# Mutating a nanobody against a Lotharella ribosomal protein domain

The target is a ribosomal protein eL8/eL30/eS12/Gadd45 domain-containing protein from Lotharella, possibly just one domain of it.

Target sequence: MVSKSASLKMSSALKKKIIMSINENIHKKKTIIGKKNVLKKLCDKKIDTIIACNNIPVYLKIQLRLYSKLYGVKLIEFDGDNIELAIACNLGFRVTVISILR

Starting nanobody (VHH), 124 residues: QVQLVESGGGLVQAGGSLRLSCAASERISRYATIGWFRQAPGKEREFVAAIANFVDFTDYADSVKGRFTISRDNNKNTISLQMNSLKPEDTAVYYCAAARRILSPYSEKDFDHWGQGTQVTVSS

Here is the predicted structure of the unmutated complex.
């Protein structure tokens, strides 16, 4: 069955820009990778942006949206799964959550 | 939380230009997406233009592409919309809006904060 609208997907141009920005910050050593590591650092108020893949559990999606509001942290709901995110960032392991430090 | 206040609306003849401004009560860099929506009489509010702050990416509705330019001034904490080659169909209340998430497509339900709106009227 045809989906409601292709306009509900993240645009190619935006997605490419997000990937480029993540890779720049990895090069600058301004990233924290992994759900547990990111959640630990939220209390330290050192996180500017969280990027989450699209195949995280619903409870985590809700939790990240809440934390984005509570801590004033930007949230990118990346239009790709944990494998696609890892490949885009040249990581040798699956990645669910990446954060960019202030 | 953030208060958004639009200004710069008014009456202009078709083919003319207007510049809208949106002042924010807190740092706009805290928001992943800031942009403009508009609502014409009897129609639903529709996306016009946005900046994805994290990546400094601008995006436009097809109907305004090439005519409208969104810009940001982090020092003055403002977002502007330069509207050129205005048409009567651009007549609407224009709203500034902010979201903590990067969104594409830009659905109004995903924006957390809204201004009061400013009227733009384009006469033929």
């Amino acid at each position: 069955m045809v989906s409601k609208s292709a306009s509900l997907k993240m645009s190619s141009a935006l997605k490419k820009k997000i990937i480029m920005s993540i890779n720049e910050n990895i090069h600058k050593k301004k990233t924290i990778i992994g759900k547990k590591n990111v959640l630990k650092k939220l209390c330290d108020k050192k996180i500017d942006t969280i990027i989450a893949c699209n195949n995280i559990p619903v409870y985590l999606k809700i939790q990240l949206r809440l934390y984005s509001k509570l801590y004033g942290v930007k949230l990118i709901e990346f239009d790709g799964d944990n494998i696609e995110l890892a490949i885009a960032c040249n990581l040798g392991f699956r990645v669910t959550v990446i954060s960019i430090l202030r | 939380q953030v208060q958004l206040v639009e200004s710069g609306g008014g009456l202009v003849q078709a083919g003319g230009s207007l510049r809208l401004s949106c002042a924010a009560s807190e740092r706009i860099s805290r928001y992943a997406t800031i942009g403009w929506f508009r609502q014409a009489p009897g129609k639903e509010r529709e996306f016009v233009a946005a900046i994805a702050n994290f990546v400094d990416f601008t995006d436009y509705a097809d109907s305004v592409k090439g005519r409208f330019t969104i810009s940001r001034d982090n020092n003055k904490n403002t977002i502007s919309l330069q509207m050129n080659s205005l048409k009567p169909e651009d007549t609407a209340v224009y709203y500034c809006a902010a979201a903590r998430r990067i969104l594409s497509p830009y659905s109004e339900k995903d924006f957390d904060h809204w201004g009061q709106g400013t009227q733009v009227t384009v006469s033929s």

Residues are numbered sequentially along each chain, not by an antibody scheme. The site combines a helix bearing target Leu14, Lys17, Ile18 and Ser21, a strand running from Lys74 to Glu77, and another helix bearing Arg65 and Lys69. The nanobody's CDR1 meets target Lys74, CDR2 lies against the first helix, and CDR3 hydrogen-bonds to the strand and reaches the target's N-terminal loop.

Every structure here, and every gain, loss or lack of change in binding, is a computational estimate rather than a measurement. Each mutant is made from, and compared with, the incumbent, the best design up to that point.

## S104Q

Ser104 in CDR3, which hydrogen-bonds to the backbone of target Met10 and Ser11, becomes glutamine. The mutation is predicted to be neutral, and the incumbent stays. Gln104 gives up the Met10 bond but adds a second bond to Ser11 and packs on Leu14, apparently an even trade.

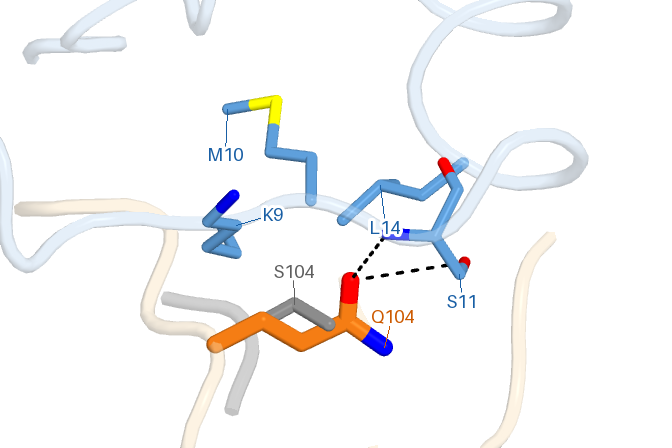
S104Q near target Met10, Ser11 and Leu14, with the old side chain gray, the new one orange and target residues blue. Throughout, dashed lines are the polar contacts of just the one model drawn; the description keeps to bonds found in a majority of the models.

## S104Y

The same serine, with its bonds to target Met10 and Ser11, is replaced by tyrosine. Predicted affinity falls, and serine is kept. The mutant has no reliable modelled pose, so the cause is uncertain, though a rigid ring may fit poorly so near the target's backbone.

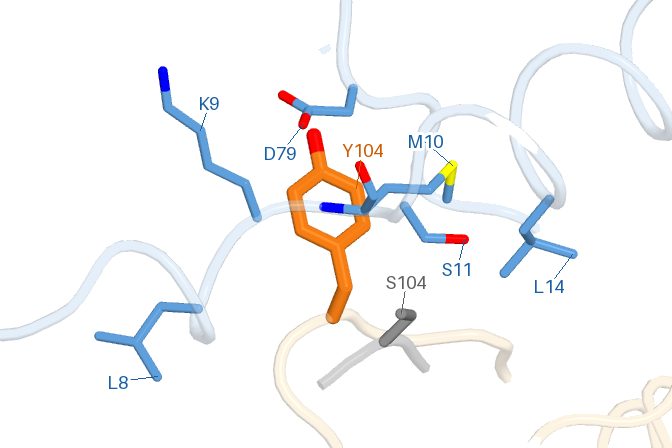
S104Y laid onto the earlier design's pose, near target Met10, Ser11 and Leu14.

## Y106K

Lysine replaces Tyr106, a CDR3 residue with no persistent target contact. This is predicted to impair binding and is discarded. No dependable pose emerges, and contacts offer no explanation; the tyrosine may help shape its own loop.

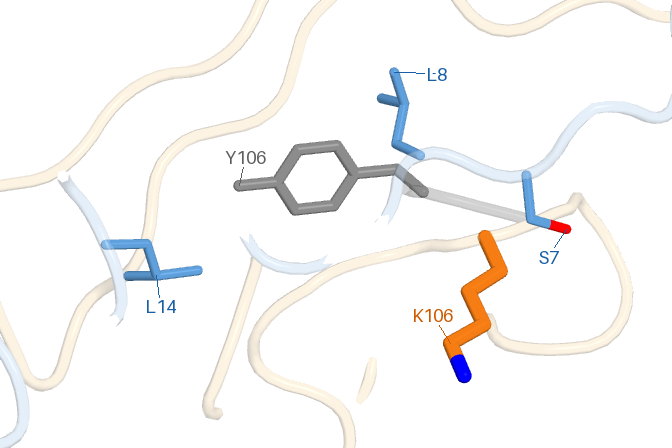
Y106K with target Ser7, Leu8 and Leu14.

## S104M

Methionine now takes the place of Ser104 beside target Met10 and Ser11. The mutant is predicted to bind more weakly, so the incumbent stands. Its placement is uncertain. Since the similarly sized glutamine is tolerated, a long side chain here may need a polar tip to bond with Ser11.

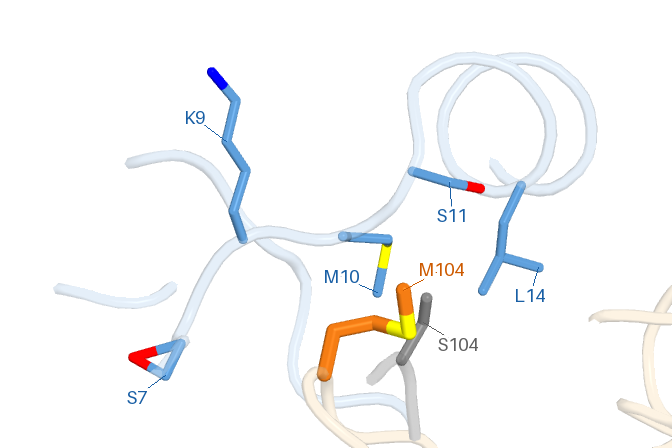
S104M with target Met10, Ser11 and Leu14.

## R100E/R101N

Two CDR3 arginines change together. Arg100 packs on target Lys69 and shares a backbone hydrogen bond with Leu75. Arg101 packs on target Leu75 and Arg65 and forms a salt bridge with Glu77, but lies close to the like charge of Arg65.

The pair is predicted to be harmless, though no improvement, and is not adopted. Glu100 keeps the old contacts, while Asn101 retains only Leu75. Relief of repulsion from a positively charged patch may offset the lost salt bridge.

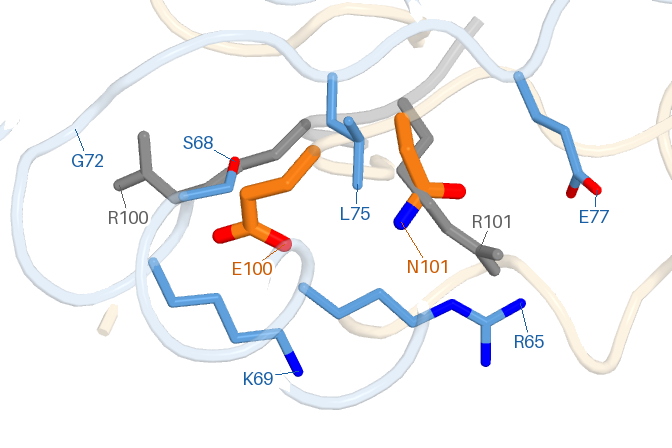
R100E/R101N with target Arg65, Lys69, Leu75 and Glu77.

## V55Q

Val55 in CDR2, which packs on target Lys17 and Ile18, becomes glutamine. The change is predicted to be deleterious, and valine stays. There is no trustworthy pose to inspect, but a longer, polar side chain probably suits this greasy patch of helix less well.

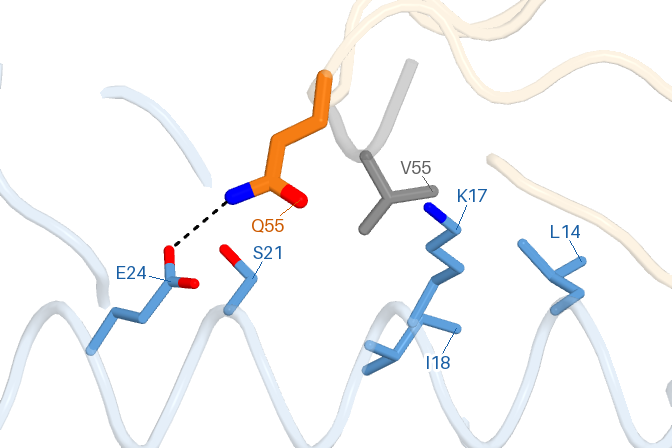
V55Q with target Lys17, Ile18 and Ser21.

## I102L

Ile102 in CDR3 packs on target Leu14 and Ile76 and pairs its backbone with Leu75. It is exchanged for its isomer, leucine. Predicted affinity rises, making this mutant the incumbent.

Leu102 keeps those contacts and adds a backbone hydrogen bond to target Glu77, while nanobody Arg100 now packs on Gly72 and bonds to its backbone. Moving the branch point outward plausibly lets CDR3 settle better against the strand.

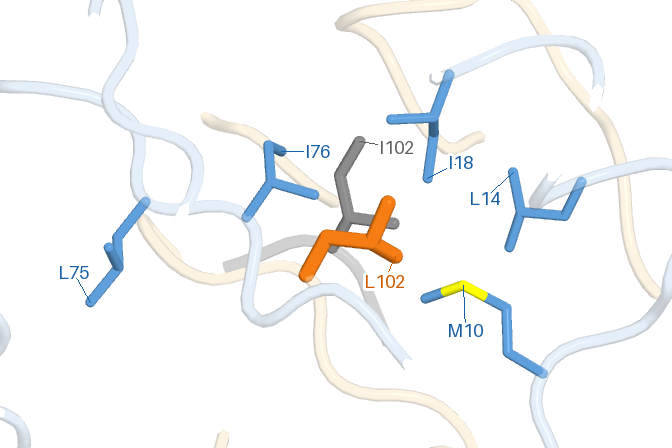
I102L with target Leu14, Ile18, Leu75 and Ile76.

## R100Y

Arg100, now engaging target Gly72 as well as the Leu75 backbone, becomes tyrosine. The mutant is predicted to bind much more tightly and takes over as incumbent.

Tyr100 packs on target Lys69 and Gly72 and keeps the Leu75 bond, though not the one to Gly72. Nanobody Arg30 also reaches Gly72, and Leu102 gains Ile18 while losing its Glu77 bond. A flat ring probably lies well on glycine and the hydrocarbon stem of lysine. Removing positive charge seems an insufficient explanation, since R100E/R101N brought no predicted gain.

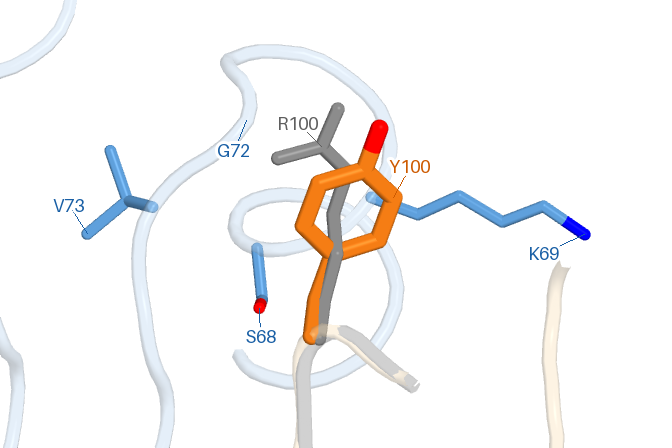
R100Y with target Ser68, Lys69 and Gly72.

## Y31H/R101F

Tyr31 in CDR1, which only grazes target Lys74, becomes histidine, and Arg101, the partner of target Glu77, becomes phenylalanine. Together they are predicted to be strongly harmful, and neither is kept.

His31 still only grazes Lys74. Phe101 packs on target Arg65, Lys69 and Leu75 but cannot bridge to Glu77. Nanobody Asp110 gains a salt bridge with Arg65, and Leu102 loses Ile18. Either mutation could be responsible.

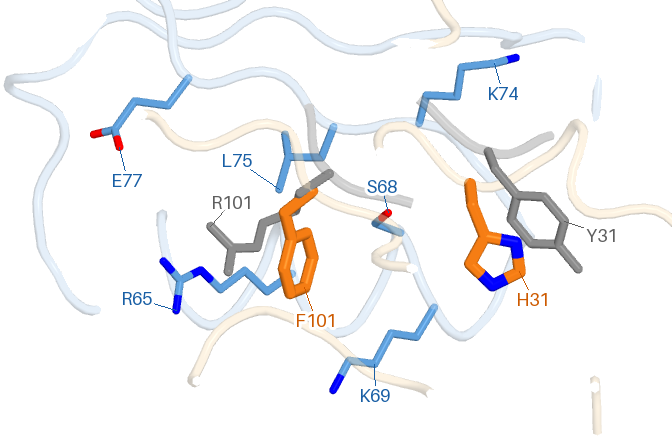
Y31H/R101F with target Arg65, Lys69, Lys74, Leu75 and Glu77.

## V55I

Isoleucine adds one carbon to Val55, which rests on target Lys17 and Ile18. Predicted affinity falls, leaving valine in place. Ile55 contacts Leu14 and Lys17 but no longer Ile18. Together with V55Q, this suggests a spot with little room for anything larger than valine.

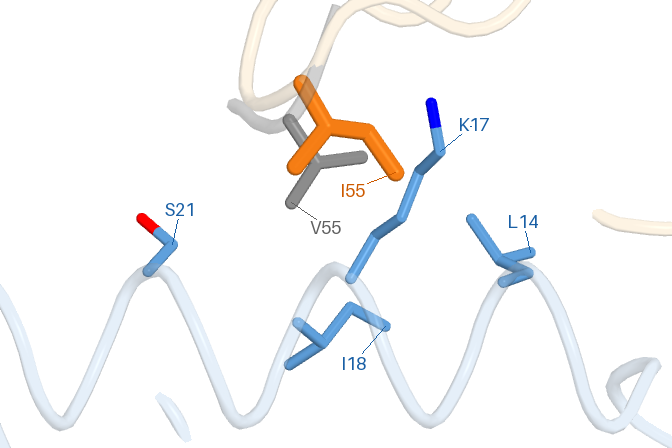
V55I with target Leu14, Lys17 and Ile18.

## Y31N/S104V

Asparagine replaces Tyr31, at the fringe of target Lys74. Valine replaces Ser104, which in this incumbent only brushes target residues Leu8 to Ser11 and Leu14. The combination is predicted to impair binding severely and is dropped. With two mutations and no credible pose, the loss cannot be assigned to either.

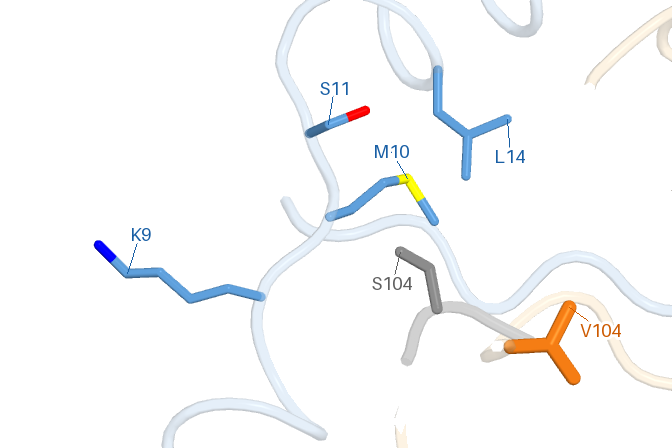
The S104V mutation of this pair, with target Lys9, Met10, Ser11 and Leu14.

## S104V/P105E

The lightly engaged Ser104 again becomes valine, and Pro105, which packs on target Leu8, becomes glutamate. This pair is predicted to be beneficial, and both mutations enter the incumbent.

Val104 packs on target Leu8 and Met10, Glu105 keeps the Leu8 contact, and nanobody Phe54 gains Lys74. A compact hydrophobe may suit the loop's nonpolar side chains, and glutamate may suit a lysine-rich target, although it forms no salt bridge. Neither mutation can be credited alone, but the result casts suspicion on Y31N in the previous mutant.

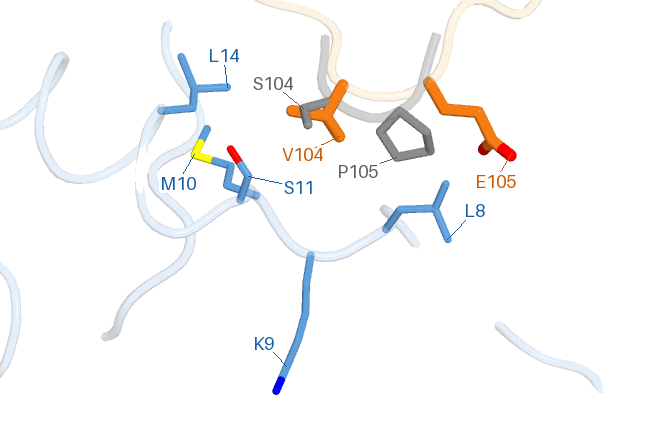
S104V/P105E with target Leu8, Lys9 and Met10.

## R101Y

Tyrosine replaces Arg101, which lies against target Arg65 and Leu75 and pairs with Glu77. Predicted affinity falls sharply, so arginine remains. Tyr101 still packs on Arg65 and Leu75, but the salt bridge is gone, as is nanobody Phe54's contact with Lys74. Because asparagine was tolerated in an earlier double mutant, the ring's bulk may matter along with the lost charge.

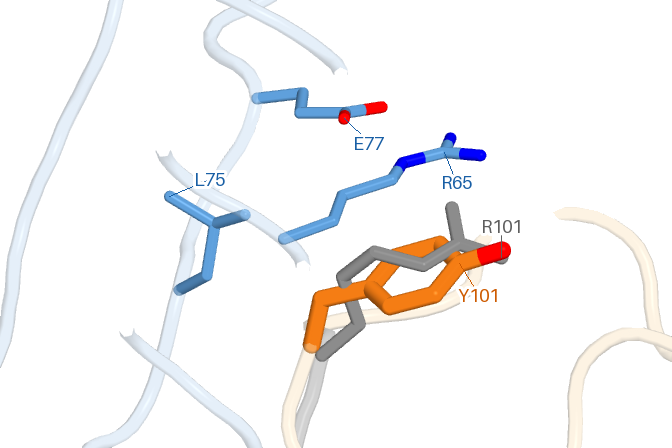
R101Y with target Arg65, Leu75 and Glu77.

## R101E

The charge of Arg101, between target Arg65 and Glu77, is reversed with glutamate. This is predicted to be harmful and is not carried forward. Glu101 packs on Leu75 and forms a salt bridge with Arg65, but now sits near the like charge of Glu77. Either charge meets one partner and one opponent here, and arginine appears to strike the better balance.

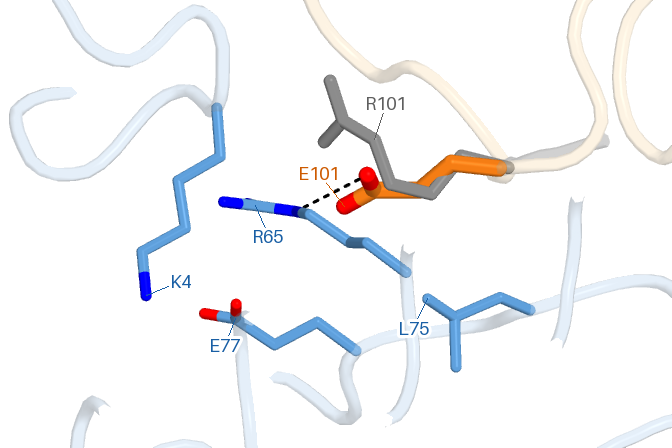
R101E with target Arg65, Leu75 and Glu77.

## S29W

Ser29 in CDR1, whose backbone hydrogen-bonds to target Lys74, becomes tryptophan. Predicted affinity is essentially unchanged, and the incumbent holds. Trp29 keeps that bond and adds nothing, as expected if the side chain points away from the target.

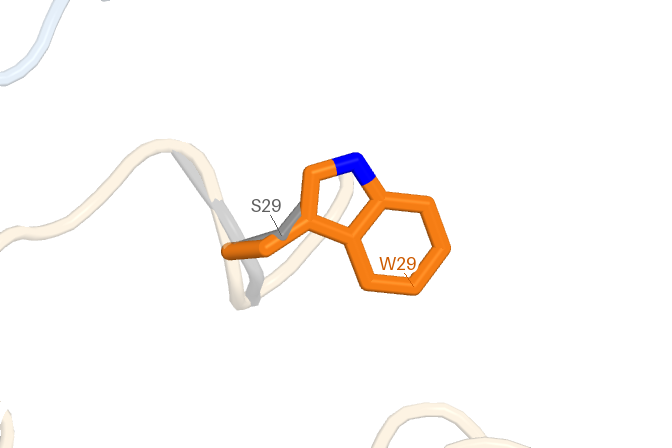
S29W, with no target residue close enough to be drawn.

## Y31L/R101G

Tyr31, in glancing contact with target Lys74, becomes leucine, while glycine removes the Arg101 side chain from target Arg65, Leu75 and Glu77. The mutant is predicted to bind far more weakly and is set aside. Leu31 remains marginal, and Gly101 scarcely reaches Leu75. Lost packing and a more flexible CDR3 could contribute, but so could Y31L.

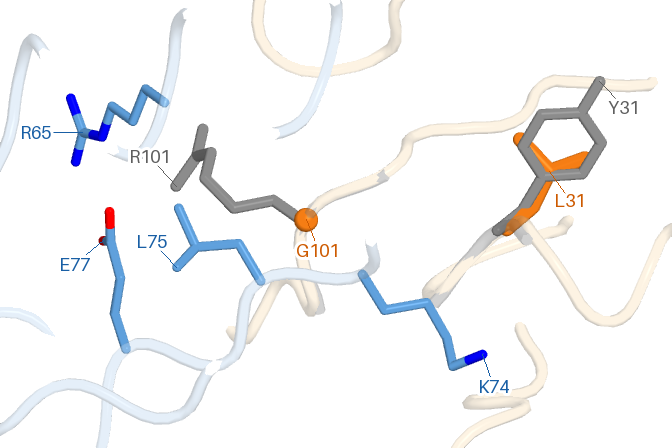
Y31L/R101G with target Arg65, Lys74, Leu75 and Glu77.

## Y31D

Tyr31, which just skims target Lys74, is changed on its own to aspartate. The mutation is predicted to be strongly deleterious, and tyrosine is retained.

Asp31 packs on Lys74 and forms a salt bridge with it, but the pose shifts. Nanobody Ser29 and Ala32 both lose Lys74, while Arg27 picks up target Gly72. Tyr31 may hold CDR1 in shape, which would fit the large predicted loss in every mutant that replaces it.

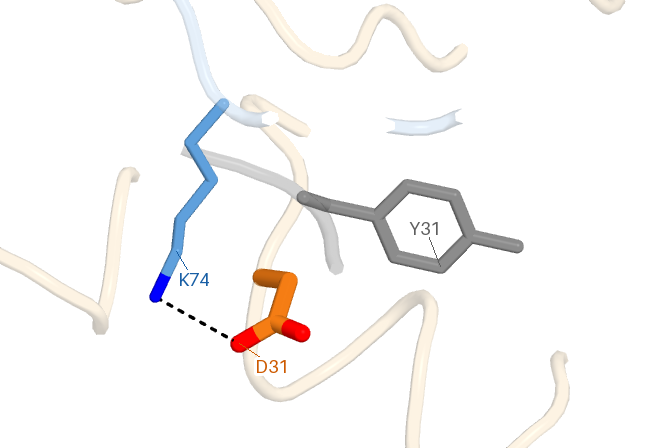
Y31D with target Lys74.

## What the target favors

The best design overall carries R100Y/I102L/S104V/P105E. It has a confidently modelled interface and is predicted to bind far more tightly than the starting nanobody.

Final sequence: QVQLVESGGGLVQAGGSLRLSCAASERISRYATIGWFRQAPGKEREFVAAIANFVDFTDYADSVKGRFTISRDNNKNTISLQMNSLKPEDTAVYYCAAAYRLLVEYSEKDFDHWGQGTQVTVSS

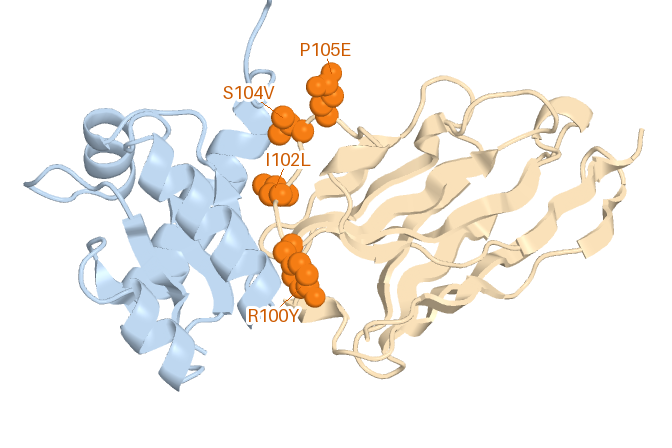
The final complex, with the target pale blue, the nanobody pale orange and side chains that differ from the start as orange spheres.

The predictions favor a CDR3 whose backbone pairs with target Leu75 through positions 100 and 102. Tyrosine suits 100, lying over target Ser68, Lys69 and Gly72, and leucine suits 102, against Leu14, Ile18 and Ile76. Between them, arginine is preferred for reaching target Glu77. Val104 and Glu105 are favored as a pair beside target Leu8 and Met10.

In CDR2, a compact valine at 55 fits target Lys17 and Ile18. Phe54, never mutated, packs broadly on target Ser21, Ile22, Thr49, Lys74, Ile76 and Ile100. CDR1 holds target Lys74 through Ala32 and the backbone of residue 29, whose side chain appears to matter little.

The predictions argue against larger residues at 55, an aromatic ring or acid at 101, and tyrosine or methionine at 104. They also favor keeping Tyr31 and Tyr106 despite their scant contact with the target, and they warn that a new salt bridge need not improve a design.